The binder covers a largely basic patch on a helix-turn-helix domain-containing protein from Xanthomonadales, where a helix presents a tyrosine among arginines and neighboring strands add more positive charge.

Target: MNAPKRLSYTVDEACDVTGFNRNQFYRAIADGDLTTFKVGRRRMVSAKALEDFIKRLESRAQGRDAA

Starting minibinder: GPLTPAEREAQAEIMEFFRGTRDPAVQAAFVEDLADVEPDPRLREFLRRMYRLLKALSRSDAEFRREYRELRREFPEFHGVADEVERRQ

Co-folded model of the target and the binder:
């Protein structure tokens, strides 16, 4: 029940947990909408960055955008 | 020579990804990540050359043509991916 909160994901892991495809993630990265970082050669995304990205998408889909 | 099964699979994955996006910056980010985790040294070097080709595409025709010619000469077995990018010029 008290499993540790996951702090970061690889791009493939992020796709698995969100249901988004890799094209969507790499587009977000290239556009600057999703912040990532490298650990060695592996690209990682923090749980917070992923949550913030998803919240922005939810806001856009509902027709509301925080200016 | 002909592509190994693993090389053929990698080429197909790249081609499918490129059909889903035409933005060279997105394509370059994808290829860079593939190169960073690829264990086969020759395929890894090809992916790094593809990265350079995609970056050149957004900079100048002369730079693109040079990278394209070099890539075709050094990696003839992977010409399908390089030719797809060139065809979109």
């Amino acid at each position: 029940m008290n499993a540790p909160k996951r702090l970061s994901y690889t791009v493939d892991e992020a796709c698995d947990v969100t249901g988004f495809n890799r094209n969507q993630f790499y587009r977000a990265i290239a556009d600057g909408d999703l912040t990532t970082f490298k650990v060695g050669r592996r690209r990682m995304v923090s749980a917070k960055a992923l949550e913030d990205f998803i919240k922005r998408l939810e806001s856009r889909a509902q027709g509301r955008d925080a200016a | 020579g002909p592509l190994t099964p693993a090389e053929r699979e990698a080429q197909a994955e790249i081609m499918e990804f490129f059909r889903g996006t035409r933005d060279p910056a997105v394509q370059a980010a994808f290829v860079e990540d593939l190169a960073d985790v690829e264990p086969d040294p020759r395929l890894r070097e090809f992916l790094r050359r593809m990265y350079r080709l995609l970056k050149a595409l957004s900079r100048s025709d002369a730079e693109f043509r040079r990278e394209y010619r070099e890539l075709r000469r050094e990696f003839p077995e992977f010409h399908g991916v390089a030719d797809e990018v060139e065809r979109r010029q």

Binder F17, V26 and F30 gather around target Y26, while binder E13, E32, D33 and D36 pair with the target's basic side chains. The structures and binding effects described here are computed, and none has been measured. Each round edits the parent sequence, meaning the best binder so far.

## Round 1: positions 30, 34, 36

With F30->D/L34->F/D36->L, computed binding goes down. F30 lies against target R22 and Y26, D36 pairs with target K38, and L34 has no steady partner. The variant cannot be placed reliably, so blaming the lost ring and salt bridge is an inference.

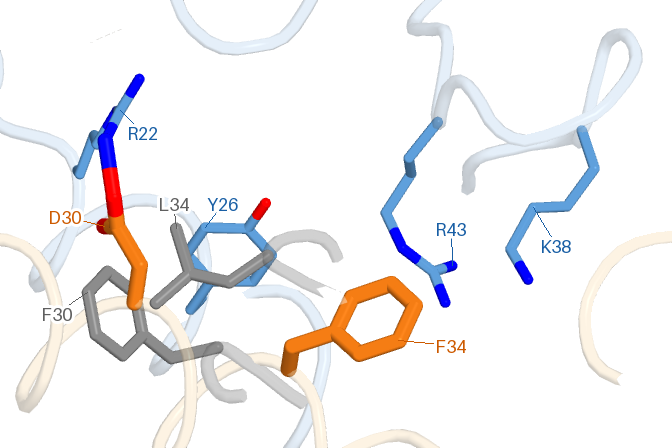
F30->D/L34->F near target R22 and Y26, with old side chains gray, new ones orange and target residues blue. Here and below, any dashes link polar atoms that lie close in one sampled model; the description keeps to bonds found in a majority of the models.

## Round 2: positions 21, 33, 36

T21->Q/D33->F/D36->Y is computed to be unfavorable. T21 touches target N23, and D33 both hydrogen-bonds to target Y26 and pairs with target R43. No dependable pose emerges, but replacing acids with aromatics plausibly suits this basic surface poorly.

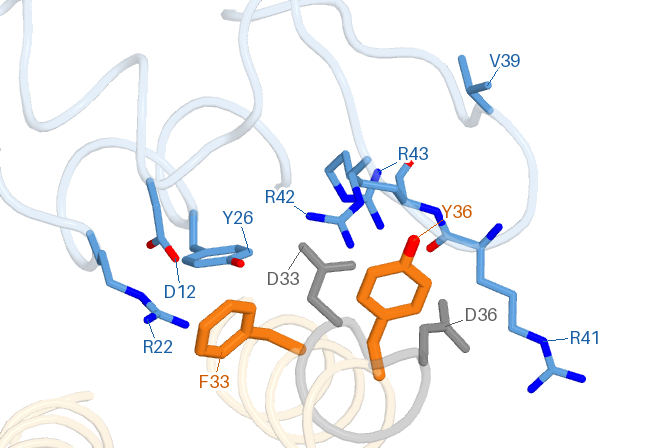
D33->F/D36->Y overlaid on the parent pose, near target Y26, R41 and R43.

## Round 3: positions 13, 25, 32, 33

Computed binding goes down for E13->D/A25->S/E32->S/D33->N. The edits shorten the acid reaching target R22 and neutralize those paired with target R43. The new contacts are uncertain, though polarity may be no substitute for charge here.

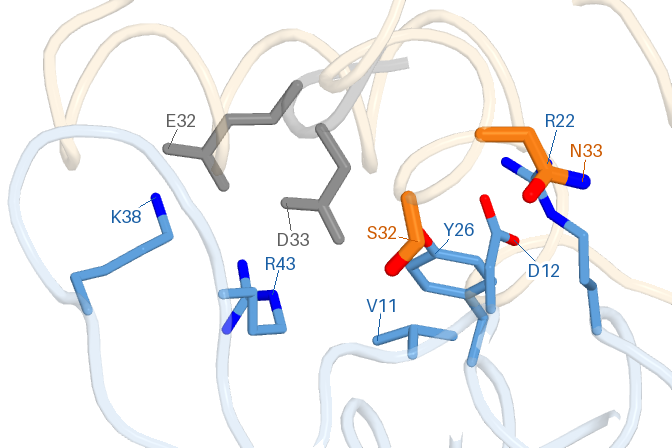
D33->N/E32->S overlaid on the parent pose, near target Y26, K38 and R43.

## Round 4: positions 25, 30, 32, 33

A25->V/F30->L/E32->Q/D33->L sends computed binding down. A25 only grazes target A30, so the likelier costs are the ring beside target Y26 and the acids facing target R43. The pose is too uncertain to confirm this.

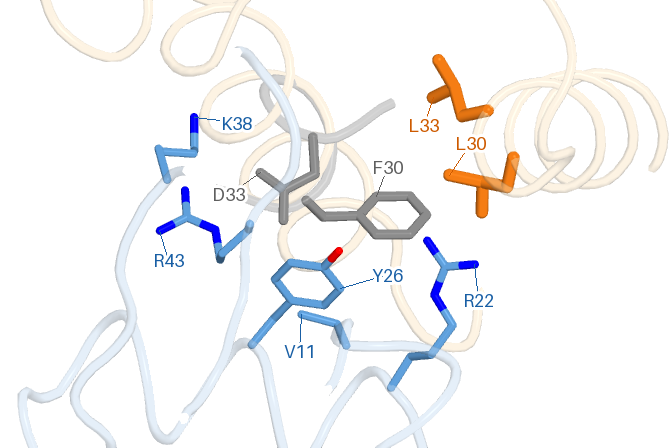
D33->L/F30->L overlaid on the parent pose, near target R22, Y26 and R43.

## Round 5: positions 25, 33, 48

The combination A25->V/D33->W/R48->D is computed to be unfavorable. Reversing the charge of R48 could relieve repulsion from target R41, but tryptophan cannot keep the salt bridge of D33. Without a reliable pose, the contributions remain unresolved.

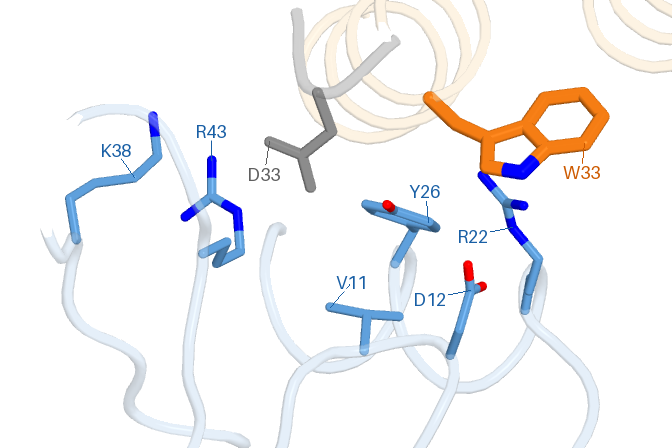
D33->W overlaid on the parent pose, near target Y26, K38 and R43.

## Round 6: positions 13, 21, 30, 33

After E13->W/T21->Q/F30->G/D33->Y, computed binding goes down. The acids paired with target R22 and R43 are gone, and glycine removes a packing ring and may loosen the binder's second helix. No clear arrangement is predicted.

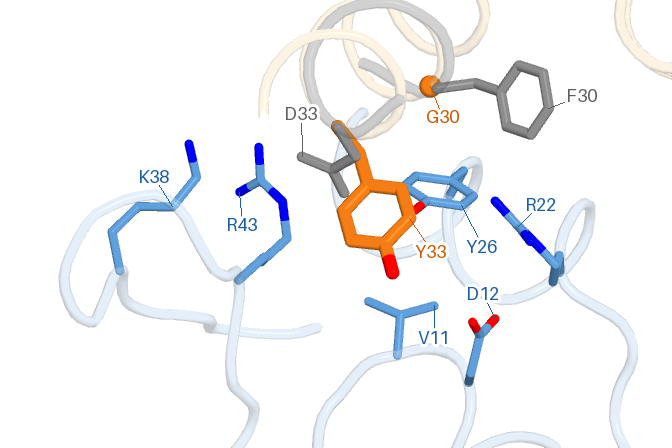
D33->Y/F30->G overlaid on the parent pose, near target R22, Y26 and R43.

## Round 7: positions 30, 57, 79, 88

With F30->Y/L57->A/H79->A/R88->Q, computed binding goes up sharply, and this becomes the parent sequence. Tyrosine keeps the packing against target R22 and Y26 while adding a hydroxyl that may suit the polar surroundings. The other positions make no steady target contact before or after. The contacts do not explain so large a gain, and no single edit can be credited.

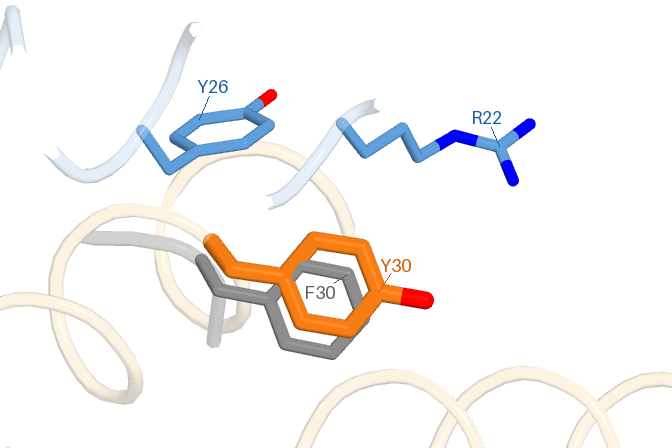
F30->Y beside target R22 and Y26.

## Round 8: positions 17, 20, 30

F17->I/G20->E/Y30->F is computed to be strongly unfavorable. F17 rests on target R22, N23 and Y26, while G20 brushes target N23. Branched isoleucine may cover that surface poorly, but position 30 also loses its hydroxyl, and the variant's placement is uncertain.

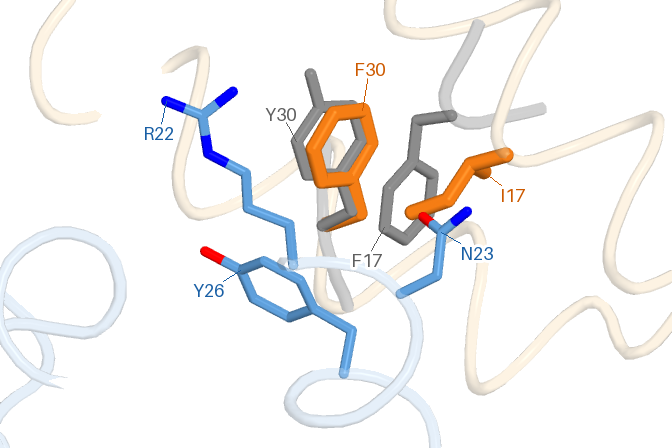
F17->I/Y30->F beside target R22, N23 and Y26.

## Round 9: positions 13, 23, 30, 33

Computed binding goes down steeply with E13->N/D23->P/Y30->E/D33->M. In this parent sequence, D23 pairs with target R27 and D33 with target R43. Removing both acids and the Y30 ring probably costs charge pairing and packing together, although no trustworthy pose shows it.

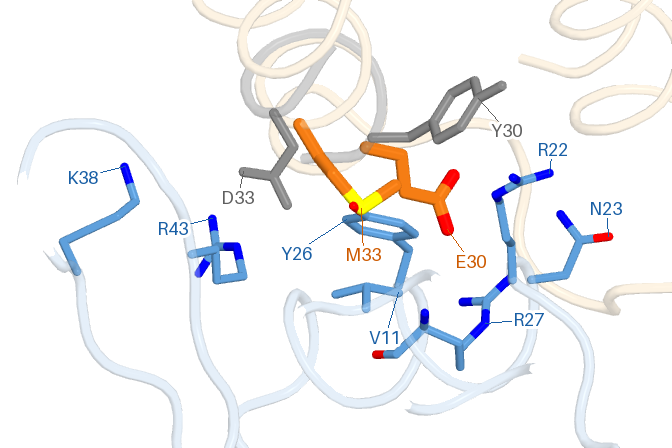
D33->M/Y30->E overlaid on the parent pose, near target R22, Y26 and R43.

## Round 10: positions 17, 29, 36

F17->Y/A29->D/D36->W is computed to be favorable, and all three edits are carried forward. Y17 still meets target N23 and Y26 but trades target R22 for R27. W36 gives up a salt bridge to target K38 and lies against target R41, a reasonable partner for an indole ring. Position 29 loses its faint target contacts.

The pose also shifts. Binder E16 gains a hydrogen bond to target N23 and a salt bridge to target R27, binder E13 gains a backbone hydrogen bond with target N23, and binder V26 leaves target Y26 and R27. The benefit may come from this rearrangement as a whole.

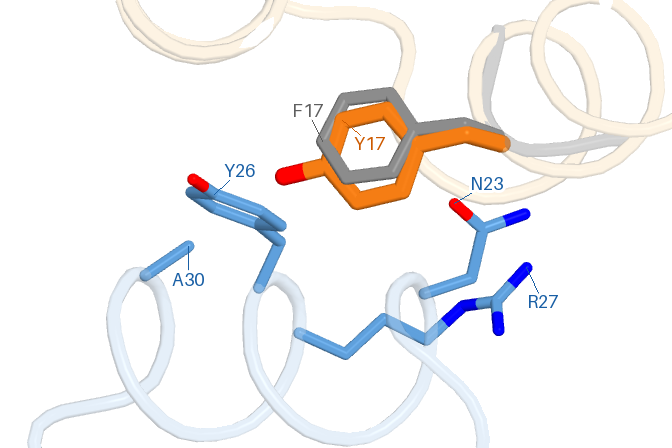
F17->Y near target N23, Y26 and R27, with the old binder overlaid on the new pose.

## Round 11: positions 16, 17, 36

For E16->S/Y17->F/W36->D, computed binding goes down a long way. S16 only skims target N23, and both S16 and F17 lose contact with target R27. D36 forms a salt bridge with target R41, while binder L34 slips off target Y26. Releasing target R27 is a plausible cost that the new charge pair does not repay.

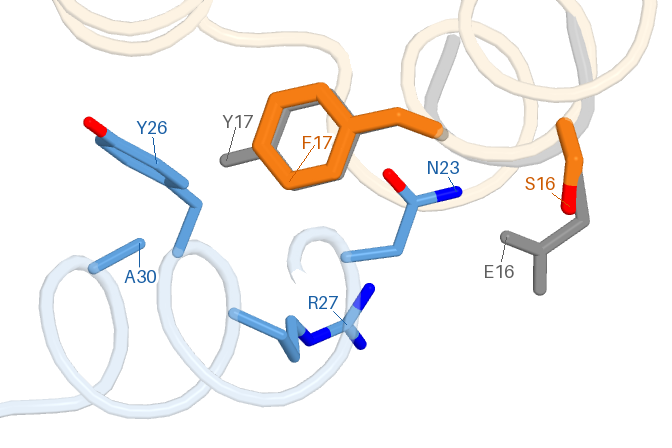
Y17->F/E16->S beside target N23, Y26 and R27.

## Round 12: positions 16, 36, 37

E16->Q/W36->T/V37->R is computed to be highly unfavorable. Glutamine cannot form a salt bridge with target R27, threonine offers target R41 little surface, and arginine adds positive charge near target D12 and R22. Any of these could contribute, as the pose is unresolved.

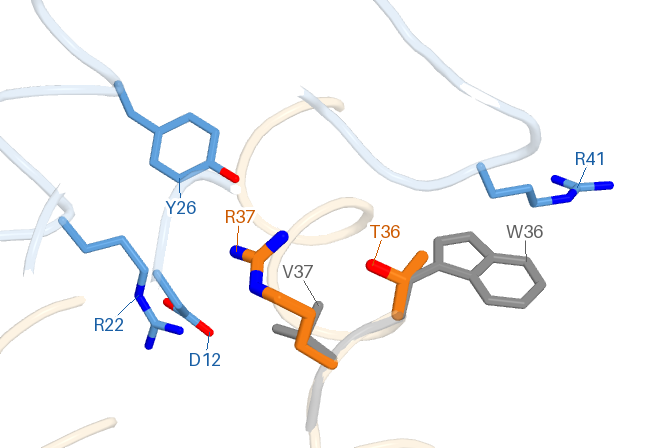
V37->R/W36->T overlaid on the parent pose, near target D12, R22 and R41.

## Round 13: positions 13, 17, 33, 34

E13->Y/Y17->D/D33->E/L34->W takes computed binding down sharply. The binder loses its acid at target R22 and the Y17 ring, while tryptophan may crowd target R22 and Y26. With no reliable placement and so many changes, the longer acid at 33 cannot be judged separately.

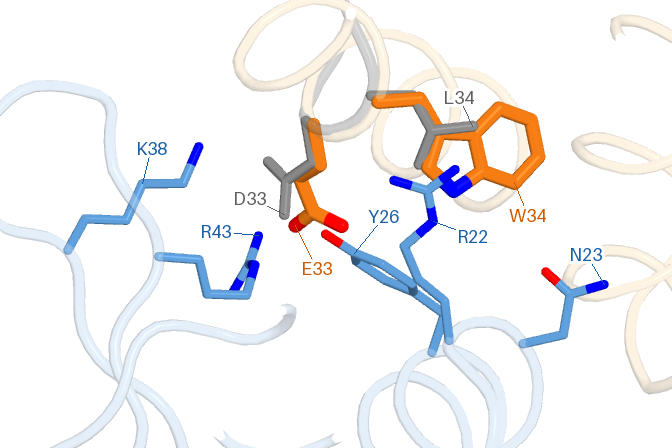
D33->E/L34->W overlaid on the parent pose, near target R22, Y26 and R43.

## Round 14: positions 16, 36, 82, 88

Computed binding goes far down with E16->L/W36->D/A82->I/Q88->E. A82 and Q88 have no steady target partner, so suspicion falls on losing the polar bonds from E16 to target N23 and R27, and the ring against target R41. The new contacts are undetermined.

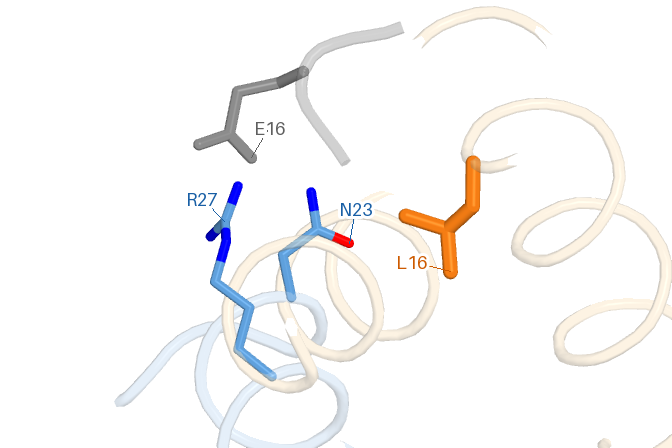
E16->L overlaid on the parent pose, near target N23 and R27.

## Round 15: positions 17, 30, 33, 34

The set Y17->N/Y30->T/D33->Q/L34->A is computed to be very unfavorable. Each replaced residue touches target Y26, and D33 also pairs with target K38 and R43. The edits probably dismantle that cradle, and no convincing pose remains.

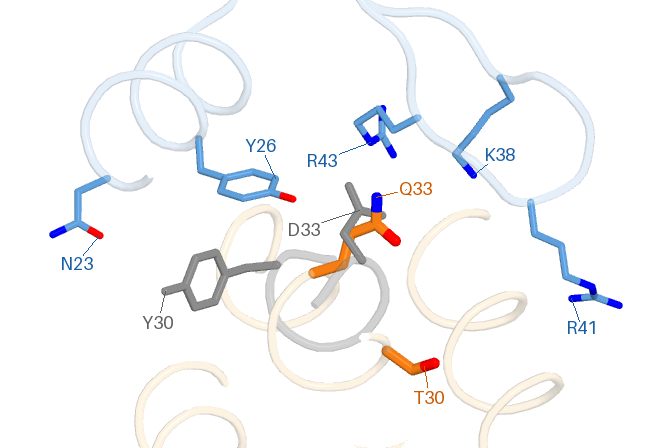
D33->Q/Y30->T near target N23, Y26, K38 and R43.

## Round 16: positions 13, 16, 32, 34

With E13->R/E16->D/E32->D/L34->Y, computed binding goes down heavily. Arginine may repel target R22, the shorter D16 may miss target R27, and tyrosine may overfill the leucine's place beside target Y26. E32 is peripheral. The variant's geometry is too uncertain to test these readings.

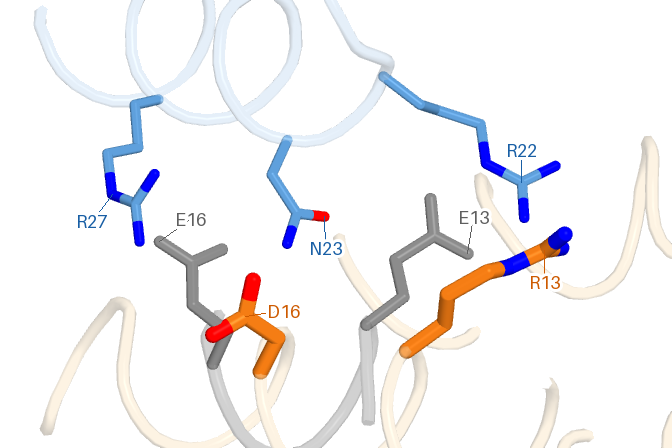
E16->D/E13->R overlaid on the parent pose, near target R22, N23 and R27.

## What the predictions favor

The best design comes from round 10, with computed binding far above the start and a confidently predicted interface. It carries F17->Y/A29->D/F30->Y/D36->W/L57->A/H79->A/R88->Q.

Final sequence: GPLTPAEREAQAEIMEYFRGTRDPAVQADYVEDLAWVEPDPRLREFLRRMYRLLKAASRSDAEFRREYRELRREFPEFAGVADEVERQQ

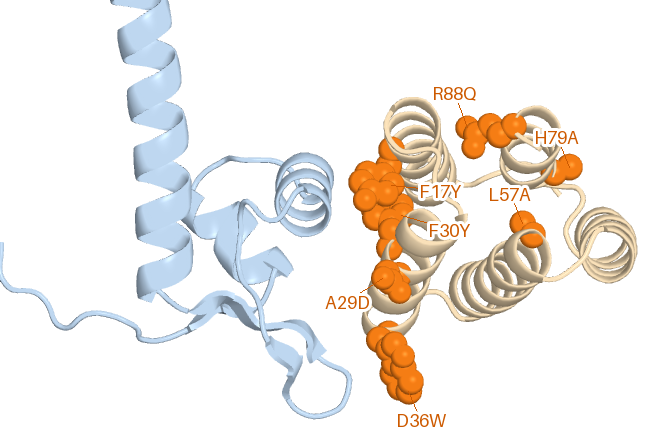
The final complex, with the target pale blue, the binder pale orange and side chains that differ from the start as orange spheres.

The predictions favor a packed center around target Y26, built from tyrosines at binder positions 17 and 30 and leucine at 34, with binder Y30 also hydrogen-bonding to target N23. Acids flank this center: binder E13 meets target R22, binder E16 reaches target N23 and R27, and binder D33 links target Y26, K38 and R43. At the edge, the favored design sets binder W36 against target R41, so not every basic residue needs an acid partner.

They disfavor designs that neutralize, reverse or shorten those acids, remove the central rings, or replace binder L34 with much larger or smaller side chains. Every variant that replaces binder D33 fares worse. Because the edits always come in groups, the support is stronger for this overall pattern than for any single substitution.